# Tuning a nanobody against EngB

Our target is the probable GTP-binding protein EngB from Thermoanaerobacter pseudethanolicus.

Target sequence: MKIKTVEFARSAFNEEQYPKDNLPQIVIVGRSNVGKSTLINTVLNRKNLAKTSSRPGKTRGINFYLINNKFYLVDLPGYGYAKVSKEMKKQWAHNIETFLNTSQNLRHGLFLIDIRRNPTEDDFLMINWFKHKNLPFTVVLTKADKVNKSESRKAVEDICKIFKINREEVIIFSALEKMGVSQVLSIFEKYA

Starting nanobody, numbered sequentially along the chain: EVQLVESGGGLVQPGGSLRLSCAASGFPLIFYRMSWVRQAPGKGLEWIGRINIRGRTKYNPSLESLVTISRDNSKNTLYLQMNSLRAEDTATYYCARPYSMFGSDDPDDLYYWGQGTTVTVSS

Structure prediction before any mutation:
């Protein structure tokens, strides 16, 4: 897919703020600091479109990016951020559950996992949710520039075993080396 | 509607074993950290342990050798196996769920509770 236009459409904190059109949605999910904002900016060929950090003490919204006036790339706030209050964690969880349970246009999930780290419980939760709903997803192993070829092959094998998925459902990604960008764009083409 | 219904309680002799069940409805059990908690007569709540969504357990250290938590996601049912029961294990036993799929291991996050099932350990 060629990216022609990219627009930040909105940030939603409740269901009333979700887009009201029927456009397809592709969600991006991951732990805080997994490189999600960097992946978004790299794949969309934009600077500072998606922020790489959040402000302490503020609840983050669900960000909707309208791509080619055709579909939304949906940036879910990262999980596992240690510097937030108990109330903020509950509100984050409520917002994510509301989105997942009410979205009718969700077509694909991109699940970002740092290639050097084991999946978290929240990674399993999100992937199991997609499996339960029979929704297709792709695991994106980020920061692949930090490992050699043998380590990346082993990481793919481990992820396939852990989540019981095929290699075709895994992308090796590096923003620094522009690795995996075409595969992510192919996911947009297929599911948008 | 979220519902949790415990069963399997009753009278058991000291040294005996008992398996409690918690039937969950209104939500898929596979998405939630589930806990067992007990309350002896006239006492406060005592957290027993929890099972996370991957099937990994964590127990109250004082009870760890006596209990095993398991679940069957296909039956949407949580279990508590108790062994070598003593009189001090006489209590009402509850299963509980946090408000959210993303709940923590903190017992204060438990929001939905069953009615409980009573276990009496006596000669």
């Amino acid at each position: 897919m060629k990216i022609k236009t990219v627009e930040f459409a909105r940030s939603a904190f409740n269901e009333e703020q979700y887009p009201k059109d029927n456009l397809p949605q592709i969600v991006i999910v991951g732990r805080s600091n997994v490189g999600k904002s960097t992946l978004i900016n790299t794949v969309l060929n934009r600077k500072n479109l998606a922020k790489t950090s959040s402000r302490p003490g503020k609840t983050r919204g669900i960000n909707f990016y309208l791509i080619n006036n055709k579909f939304y790339l949906v940036d879910l706030p990262g999980y596992g951020y240690a510097k937030v209050s108990k109330e903020m964690k509950k509100q984050w969880a409520h917002n994510i559950e509301t989105f997942l349970n009410t979205s009718q246009n969700l077509r694909h999930g991109l699940f970002l996992i740092d290639i050097r780290r084991n999946p978290t419980e929240d990674d399993f939760l999100m992937i199991n949710w997609f499996k339960h709903k029979n929704l297709p997803f792709t695991v994106v192993l980020t920061k692949a520039d930090k490992v050699n070829k043998s380590e990346s092959r082993k990481a793919v094998e481990d992820i396939c075993k852990i989540f019981k998925i095929n290699r075709e459902e895994v992308i090796i990604f590096s923003a620094l080396e522009k690795m995996g960008v075409s595969q992510v764009l192919s996911i947009f083409e297929k599911y948008a | 509607e979220v519902q949790l219904v415990e069963s399997g309680g009753g009278l058991v002799q000291p040294g005996g074993s008992l398996r409690l069940s918690c039937a969950a409805s209104g939500f898929p059990l596979i998405f939630y950290r589930m806990s067992w908690v007990r309350q002896a007569p006239g006492k406060g709540l005592e957290w027993i342990g929890r099972i996370n969504i991957r099937g990994r357990t964590k127990y109250n250290p004082s009870l760890e050798s006596l209990v095993t938590i398991s679940r069957d996601n296909s039956k949407n049912t949580l279990y508590l196996q108790m062994n070598s029961l003593r009189a001090e294990d006489t209590a009402t036993y509850y299963c509980a769920r946090p408000y959210s799929m993303f709940g923590s291991d903190d017992p204060d996050d438990l929001y939905y509770w069953g009615q409980g099932t009573t276990v009496t350990v006596s000669s």

Every structure and binding effect we discuss is a computational prediction, and none has been measured in the laboratory.

## CDR3 and the surface around target E97

Round 1 makes the mutation Y99->Q in the nanobody's CDR3, and the result is a slight predicted gain. The tyrosine only brushes target H94, and the smaller, more flexible glutamine only brushes target E97. Meanwhile, binder I53 loses its backbone hydrogen bond to target E121. These contacts don't explain the gain, but the Q99 design becomes our reference, the best so far, on which we build and against which we compare.

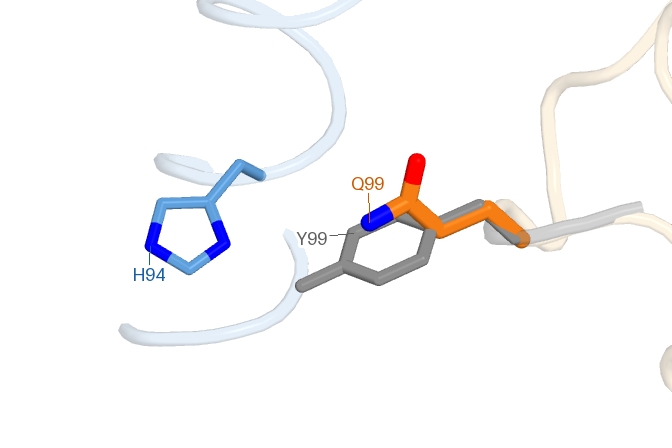
Y99->Q beside target H94, with the old side chain in gray, the new one in orange and the target residue in blue. Only one of the repeated predictions is pictured each time, with dashes for its possible hydrogen bonds; the text goes by what most predictions agree on, which may be fewer bonds.

Round 2 moves along the loop to M101->F, which scores below the reference. The ring keeps methionine's backbone hydrogen bond to target E97 and its packing against E97 and L125, and it also reaches target L100. But binder F31 loses contact with target N128, and binder F102 with E97. Perhaps a rigid ring fits here only by disturbing its neighbors. We keep methionine.

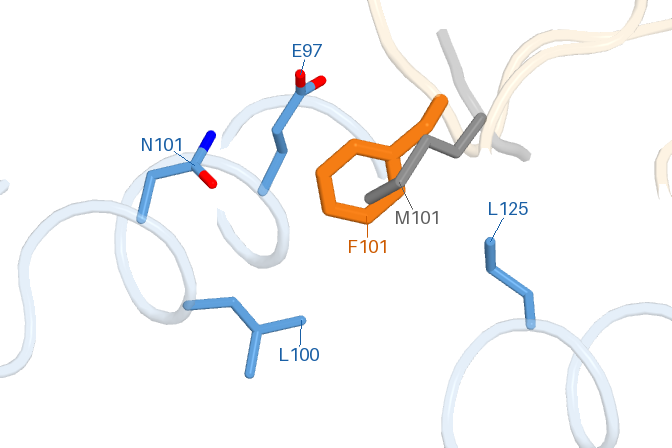
M101->F with target E97, L100, N101 and L125.

In round 3 we pair I53->L in CDR2 with F102->R in CDR3. The predicted effect is strongly negative, and the nanobody can no longer be placed reliably. So let's look at the reference, where I53 rests on target F124 and L125, and F102 nestles among target W92, A93, I96, E97, L125 and M126. Burying a charge in that largely hydrophobic pocket is probably costly, though we can't separate the two mutations.

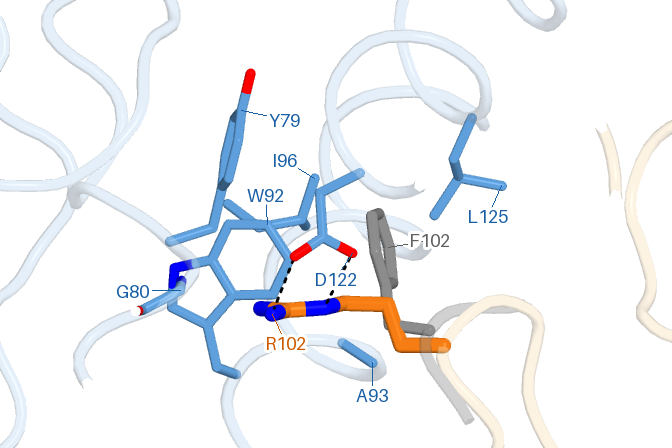
F102->R with target residues including W92, A93, I96, D122 and L125.

Round 4, Y111->I near the end of CDR3, leaves predicted binding essentially unchanged. Neither side chain makes a lasting contact with the target, which may be why. There are shifts elsewhere: binder D108 gains a salt bridge to target K86, for instance, while binder F31 leaves target L125. They bring no net benefit, and Y111 stays.

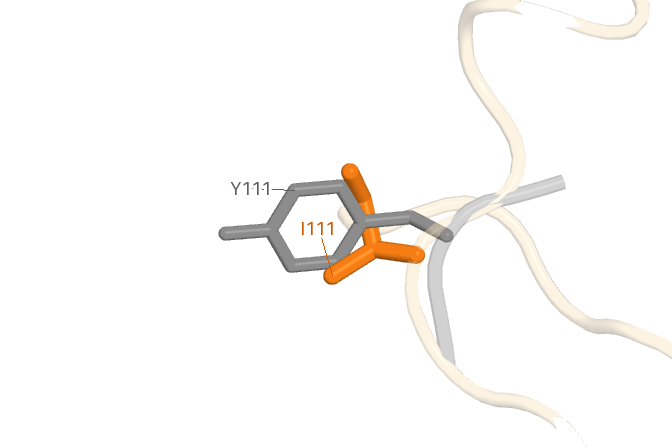
Y111->I, with no target residue near enough to be drawn.

With round 5 we try M101->I, which is predicted to impair binding. Isoleucine touches target W129 in place of E97 and L125, and the backbone hydrogen bond to E97 disappears. The whole nanobody shifts, taking its F31 off target L125 and W129 and its F102 off target W92. A ring and a branched chain have both fallen short here, suggesting that methionine's slender, flexible shape matters. The reference stands.

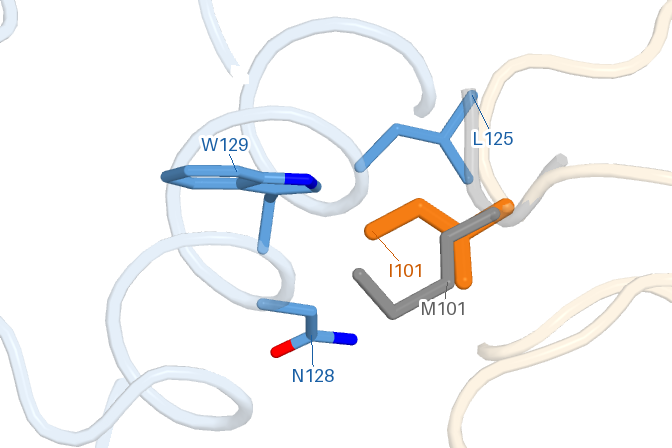
M101->I near target L125, N128 and W129, with the old binder laid onto the new pose.

Round 6 combines S100->R and F102->H in CDR3, for a large predicted loss. No dependable model of the complex emerges. In the reference, S100 hydrogen-bonds to target E97 while F102 fills the pocket. Histidine may be too polar for that pocket, or arginine too bulky next door. Either could be responsible, and we keep neither.

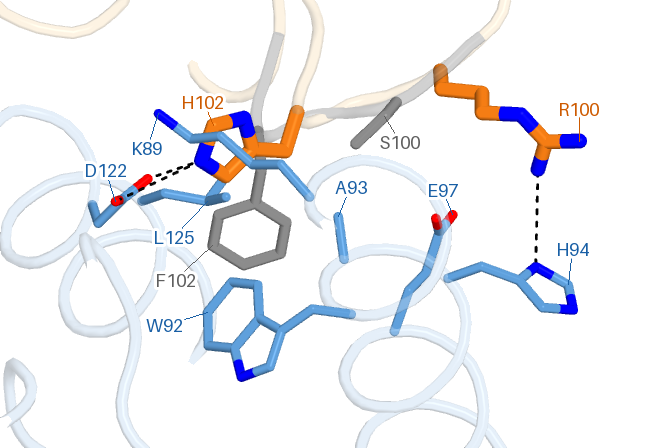
S100->R and F102->H with target residues including W92, A93, H94, E97 and L125.

## CDR1, CDR2 and the target helix from E121 to H132

Round 7 takes us to CDR1, where F31->H scores far below the reference. Phenylalanine lies against target L125, N128, W129 and H132, whereas with histidine the binding arrangement becomes uncertain. Because this mutation comes alone, we can pin the loss on it. Histidine is still a ring, so the likely lesson is that this patch needs a hydrophobic partner. We stay with F31.

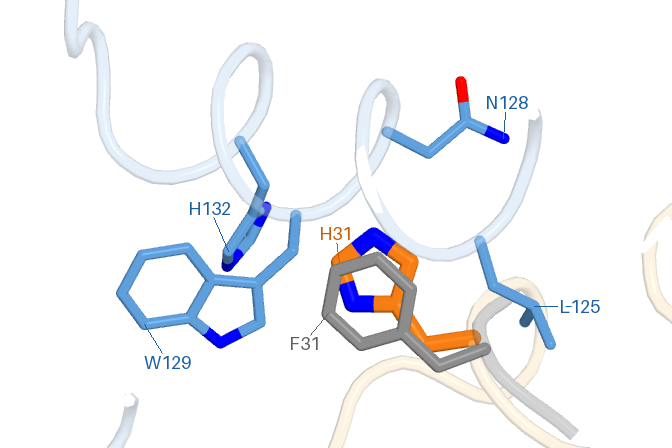
F31->H with target L125, N128, W129 and H132.

In round 8 the mutation is N52->F, in CDR2, and the predicted effect is negative. Both side chains merely graze target E121, so the ring adds bulk with little to lean on. Binder I53 regains its backbone hydrogen bond to E121, but binder R33 loses its salt bridge there, and binder F31 comes off target L125. A large nonpolar group seems a poor neighbor for this carboxylate, and we set it aside.

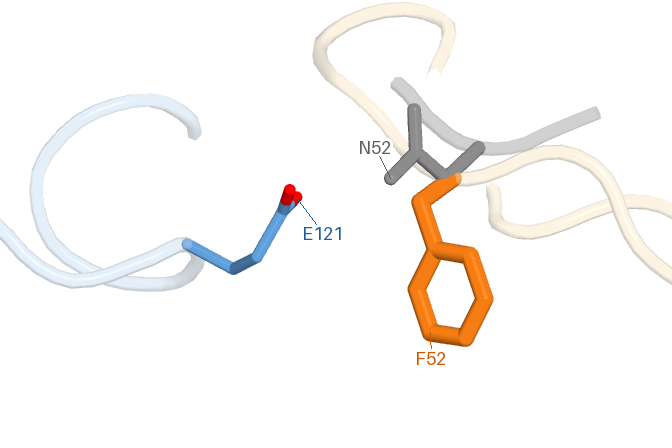
N52->F beside target E121.

What about a positive charge in the same place? Round 9, N52->R, gives a slight predicted loss. Arginine makes fuller contact with target E121 than asparagine does, yet the new salt bridge to E121 comes from binder R54. Once again, binder F31 leaves target L125. Both larger replacements share that loss, hinting that bulk here unsettles packing farther away. The reference is unchanged.

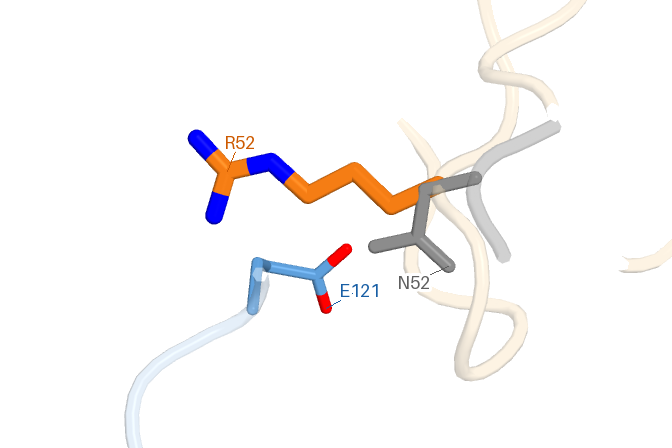
N52->R beside target E121.

Round 10 joins I53->Y in CDR2 with S100->N in CDR3, and the pair is predicted to impair binding. Tyrosine keeps the contacts with target F124 and L125, adds N128, and hydrogen-bonds to the L125 backbone. Asparagine trades serine's hydrogen bond to target E97 for contact with target A93 and H94. Elsewhere, binder R33 loses its salt bridge, and binder M101 and F102 each give up some packing. Those losses may outweigh the additions, but we can't assign them to either mutation, and both are dropped.

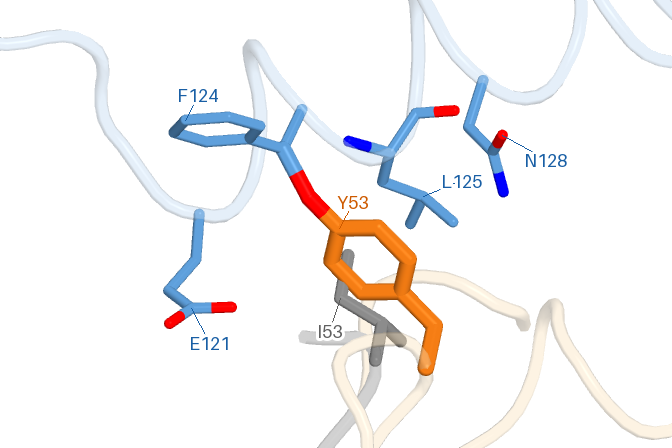
I53->Y with target E121, F124, L125 and N128.

Round 11 tries I53->F alone, and it scores about level with the reference. The ring covers target F124 and L125, as isoleucine does, and extends to E121, while binder R33 loses its salt bridge to that glutamate. Apparently there is room for a larger hydrophobic side chain but no reward for it, so I53 remains.

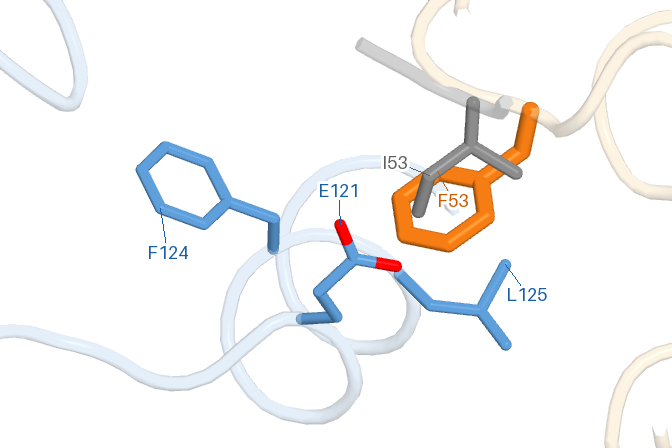
I53->F with target E121, F124 and L125.

## CDR3 beside target A93 and H94

In round 12, the CDR3 mutation S100->L is predicted to improve binding. Serine's hydrogen bond to target E97 goes, and leucine instead lies across target A93, H94 and E97. Binder F102 gains a backbone hydrogen bond to E97 and contact with target D122, and binder I53 recovers its backbone bond to target E121. Notice that E97 has found another hydrogen-bond partner, so leucine plausibly buries more surface at little polar cost. This design becomes the reference.

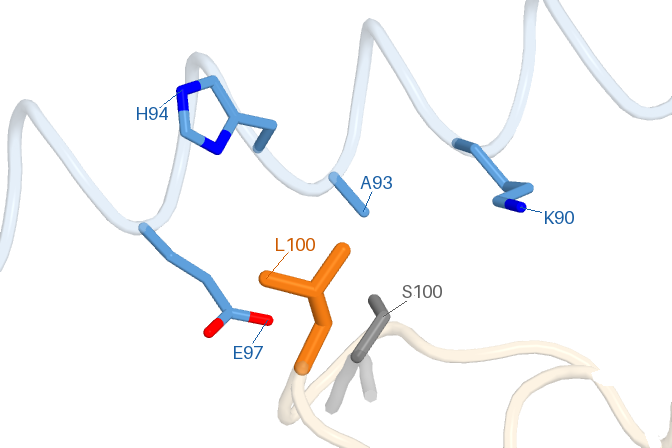
S100->L with target K90, A93, H94 and E97.

## The loops around target E121, L125 and W129

Round 13 brings F31->L in CDR1 together with N52->S in CDR2, and the design scores above the reference. Leucine holds on to target N128, W129 and H132, though not L125. Serine keeps the hydrogen bond that asparagine now makes to target E121, with less bulk. Binder R54 settles against E121, and binder R33 loses its salt bridge. The outcome fits a preference for hydrophobic at 31 and small at 52, although neither mutation can claim the credit. Both go into the new reference.

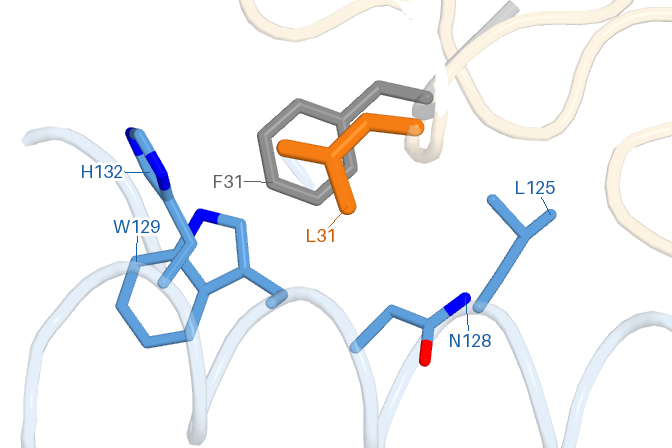
F31->L with target L125, N128, W129 and H132.

Round 14 changes two CDR1 neighbors, I30->L and L31->D, and the predicted loss is large. In the reference, I30 touches target N128, and L31 covers target N128, W129 and H132. The variant has no trustworthy placement to compare. A carboxylate against tryptophan would shed water for little return, which echoes the histidine result, but position 30 may contribute too. We discard both.

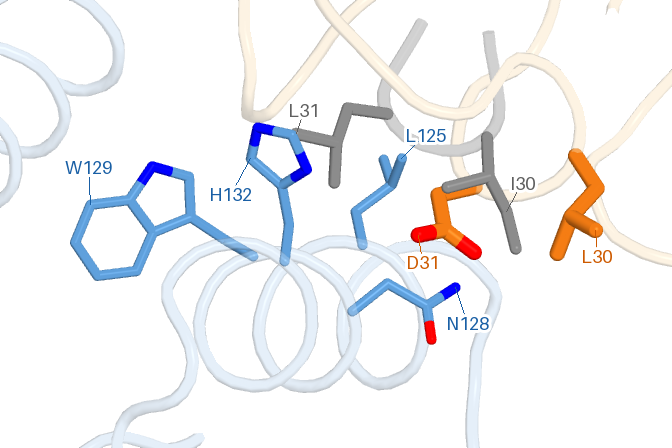
I30->L and L31->D with target L125, N128, W129 and H132.

For round 15 we make S52->A in CDR2, and the predicted effect is roughly neutral. Removing the hydroxyl removes the hydrogen bond to target E121, which alanine scarcely reaches. Binder R54 also leaves E121, and binder L31 leaves target H132. It seems that being small matters more at this position than making that bond. Serine stays in the reference.

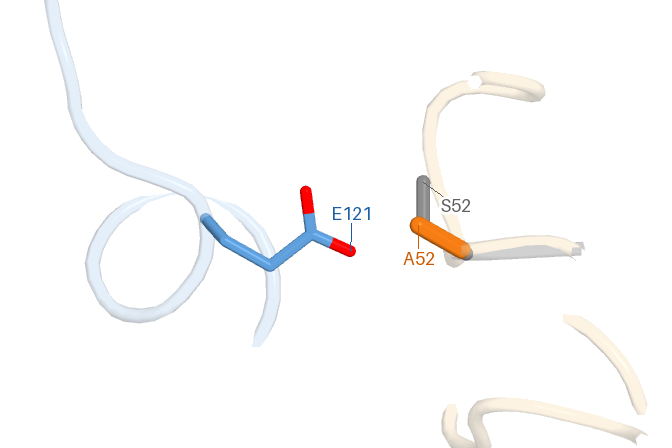
S52->A beside target E121.

Next door, round 16 makes I53->R, which is predicted to impair binding severely. Arginine forms salt bridges with target E121 and D122 and still touches L125, but it gives up isoleucine's contact with target F124. Binder R33 regains its own salt bridge, while binder S52 loses its hydrogen bond. The new charge pairs probably fail to repay the cost of dehydrating arginine and losing hydrophobic packing. We keep isoleucine.

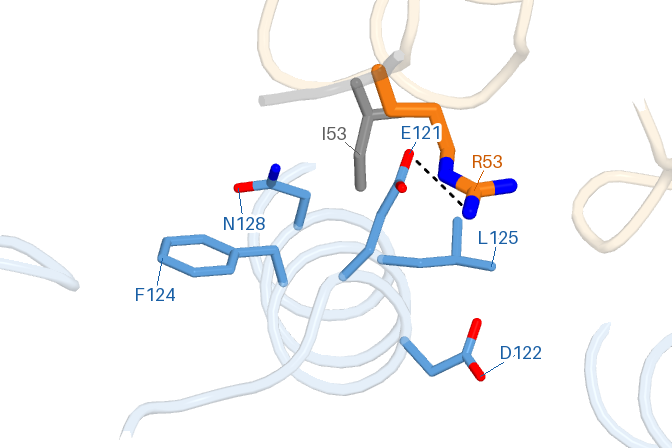
I53->R with target E121, D122, F124, L125 and N128.

Round 17 pairs I53->V in CDR2 with F102->G in CDR3, and it scores far below the reference. Valine touches target L125 and makes a backbone hydrogen bond to E121, but misses F124. Glycine has no side chain to put in phenylalanine's pocket and only skims target A93. The nanobody shifts, and its L100 loses contact with A93. The emptied pocket is a likely cause, although the shorter side chain at 53 may share the blame. Neither mutation is kept.

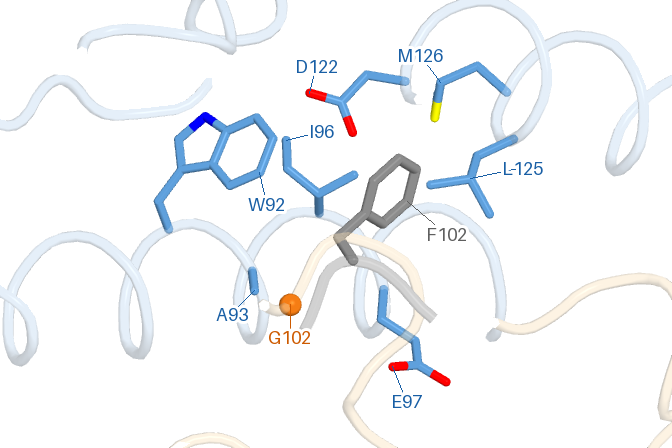
F102->G with target W92, A93, I96, E97, D122, L125 and M126.

## The whole interface

The best design overall is the one from round 13, carrying F31->L, N52->S, Y99->Q and S100->L. It scores far above the starting nanobody, and its interface is predicted with moderate confidence.

Final sequence: EVQLVESGGGLVQPGGSLRLSCAASGFPLILYRMSWVRQAPGKGLEWIGRISIRGRTKYNPSLESLVTISRDNSKNTLYLQMNSLRAEDTATYYCARPQLMFGSDDPDDLYYWGQGTTVTVSS

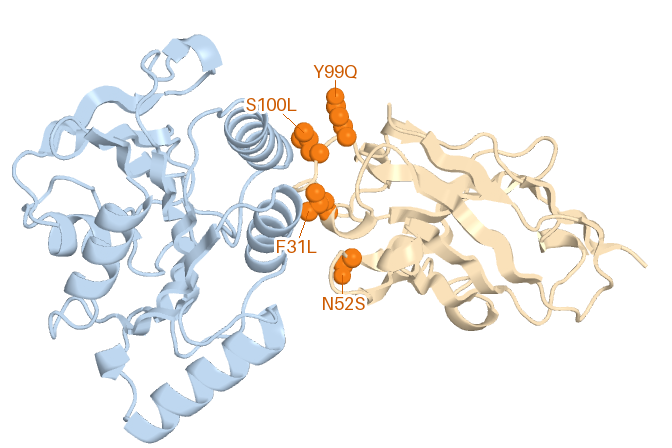
The whole final complex, with the target in pale blue, the binder in pale orange and the side chains that differ from the start as orange spheres.

So what does EngB want from a binder? The predictions favor hydrophobic side chains laid across its helices, with backbone hydrogen bonds satisfying target E97. In CDR3, that means leucine at 100 against target A93, H94 and E97, flexible methionine at 101 beside target W129, and phenylalanine at 102 in the pocket lined by target W92, L125 and M126. Every design that replaces F102 shows a large predicted loss, though always alongside a second mutation. Binder D106 retains a salt bridge to target K86, whose value is untested.

In CDR1, the predictions favor leucine or phenylalanine at 31, facing target W129 and H132. In CDR2, they favor a small residue at 52, serine or alanine, beside target E121, and isoleucine or phenylalanine at 53, over target F124 and L125.

They argue against polar or charged side chains at binder positions 31, 53 and probably 102, against bulk at 52, and against phenylalanine or isoleucine at 101. And they give us no reason to trade well-fitted hydrophobic packing for an extra salt bridge.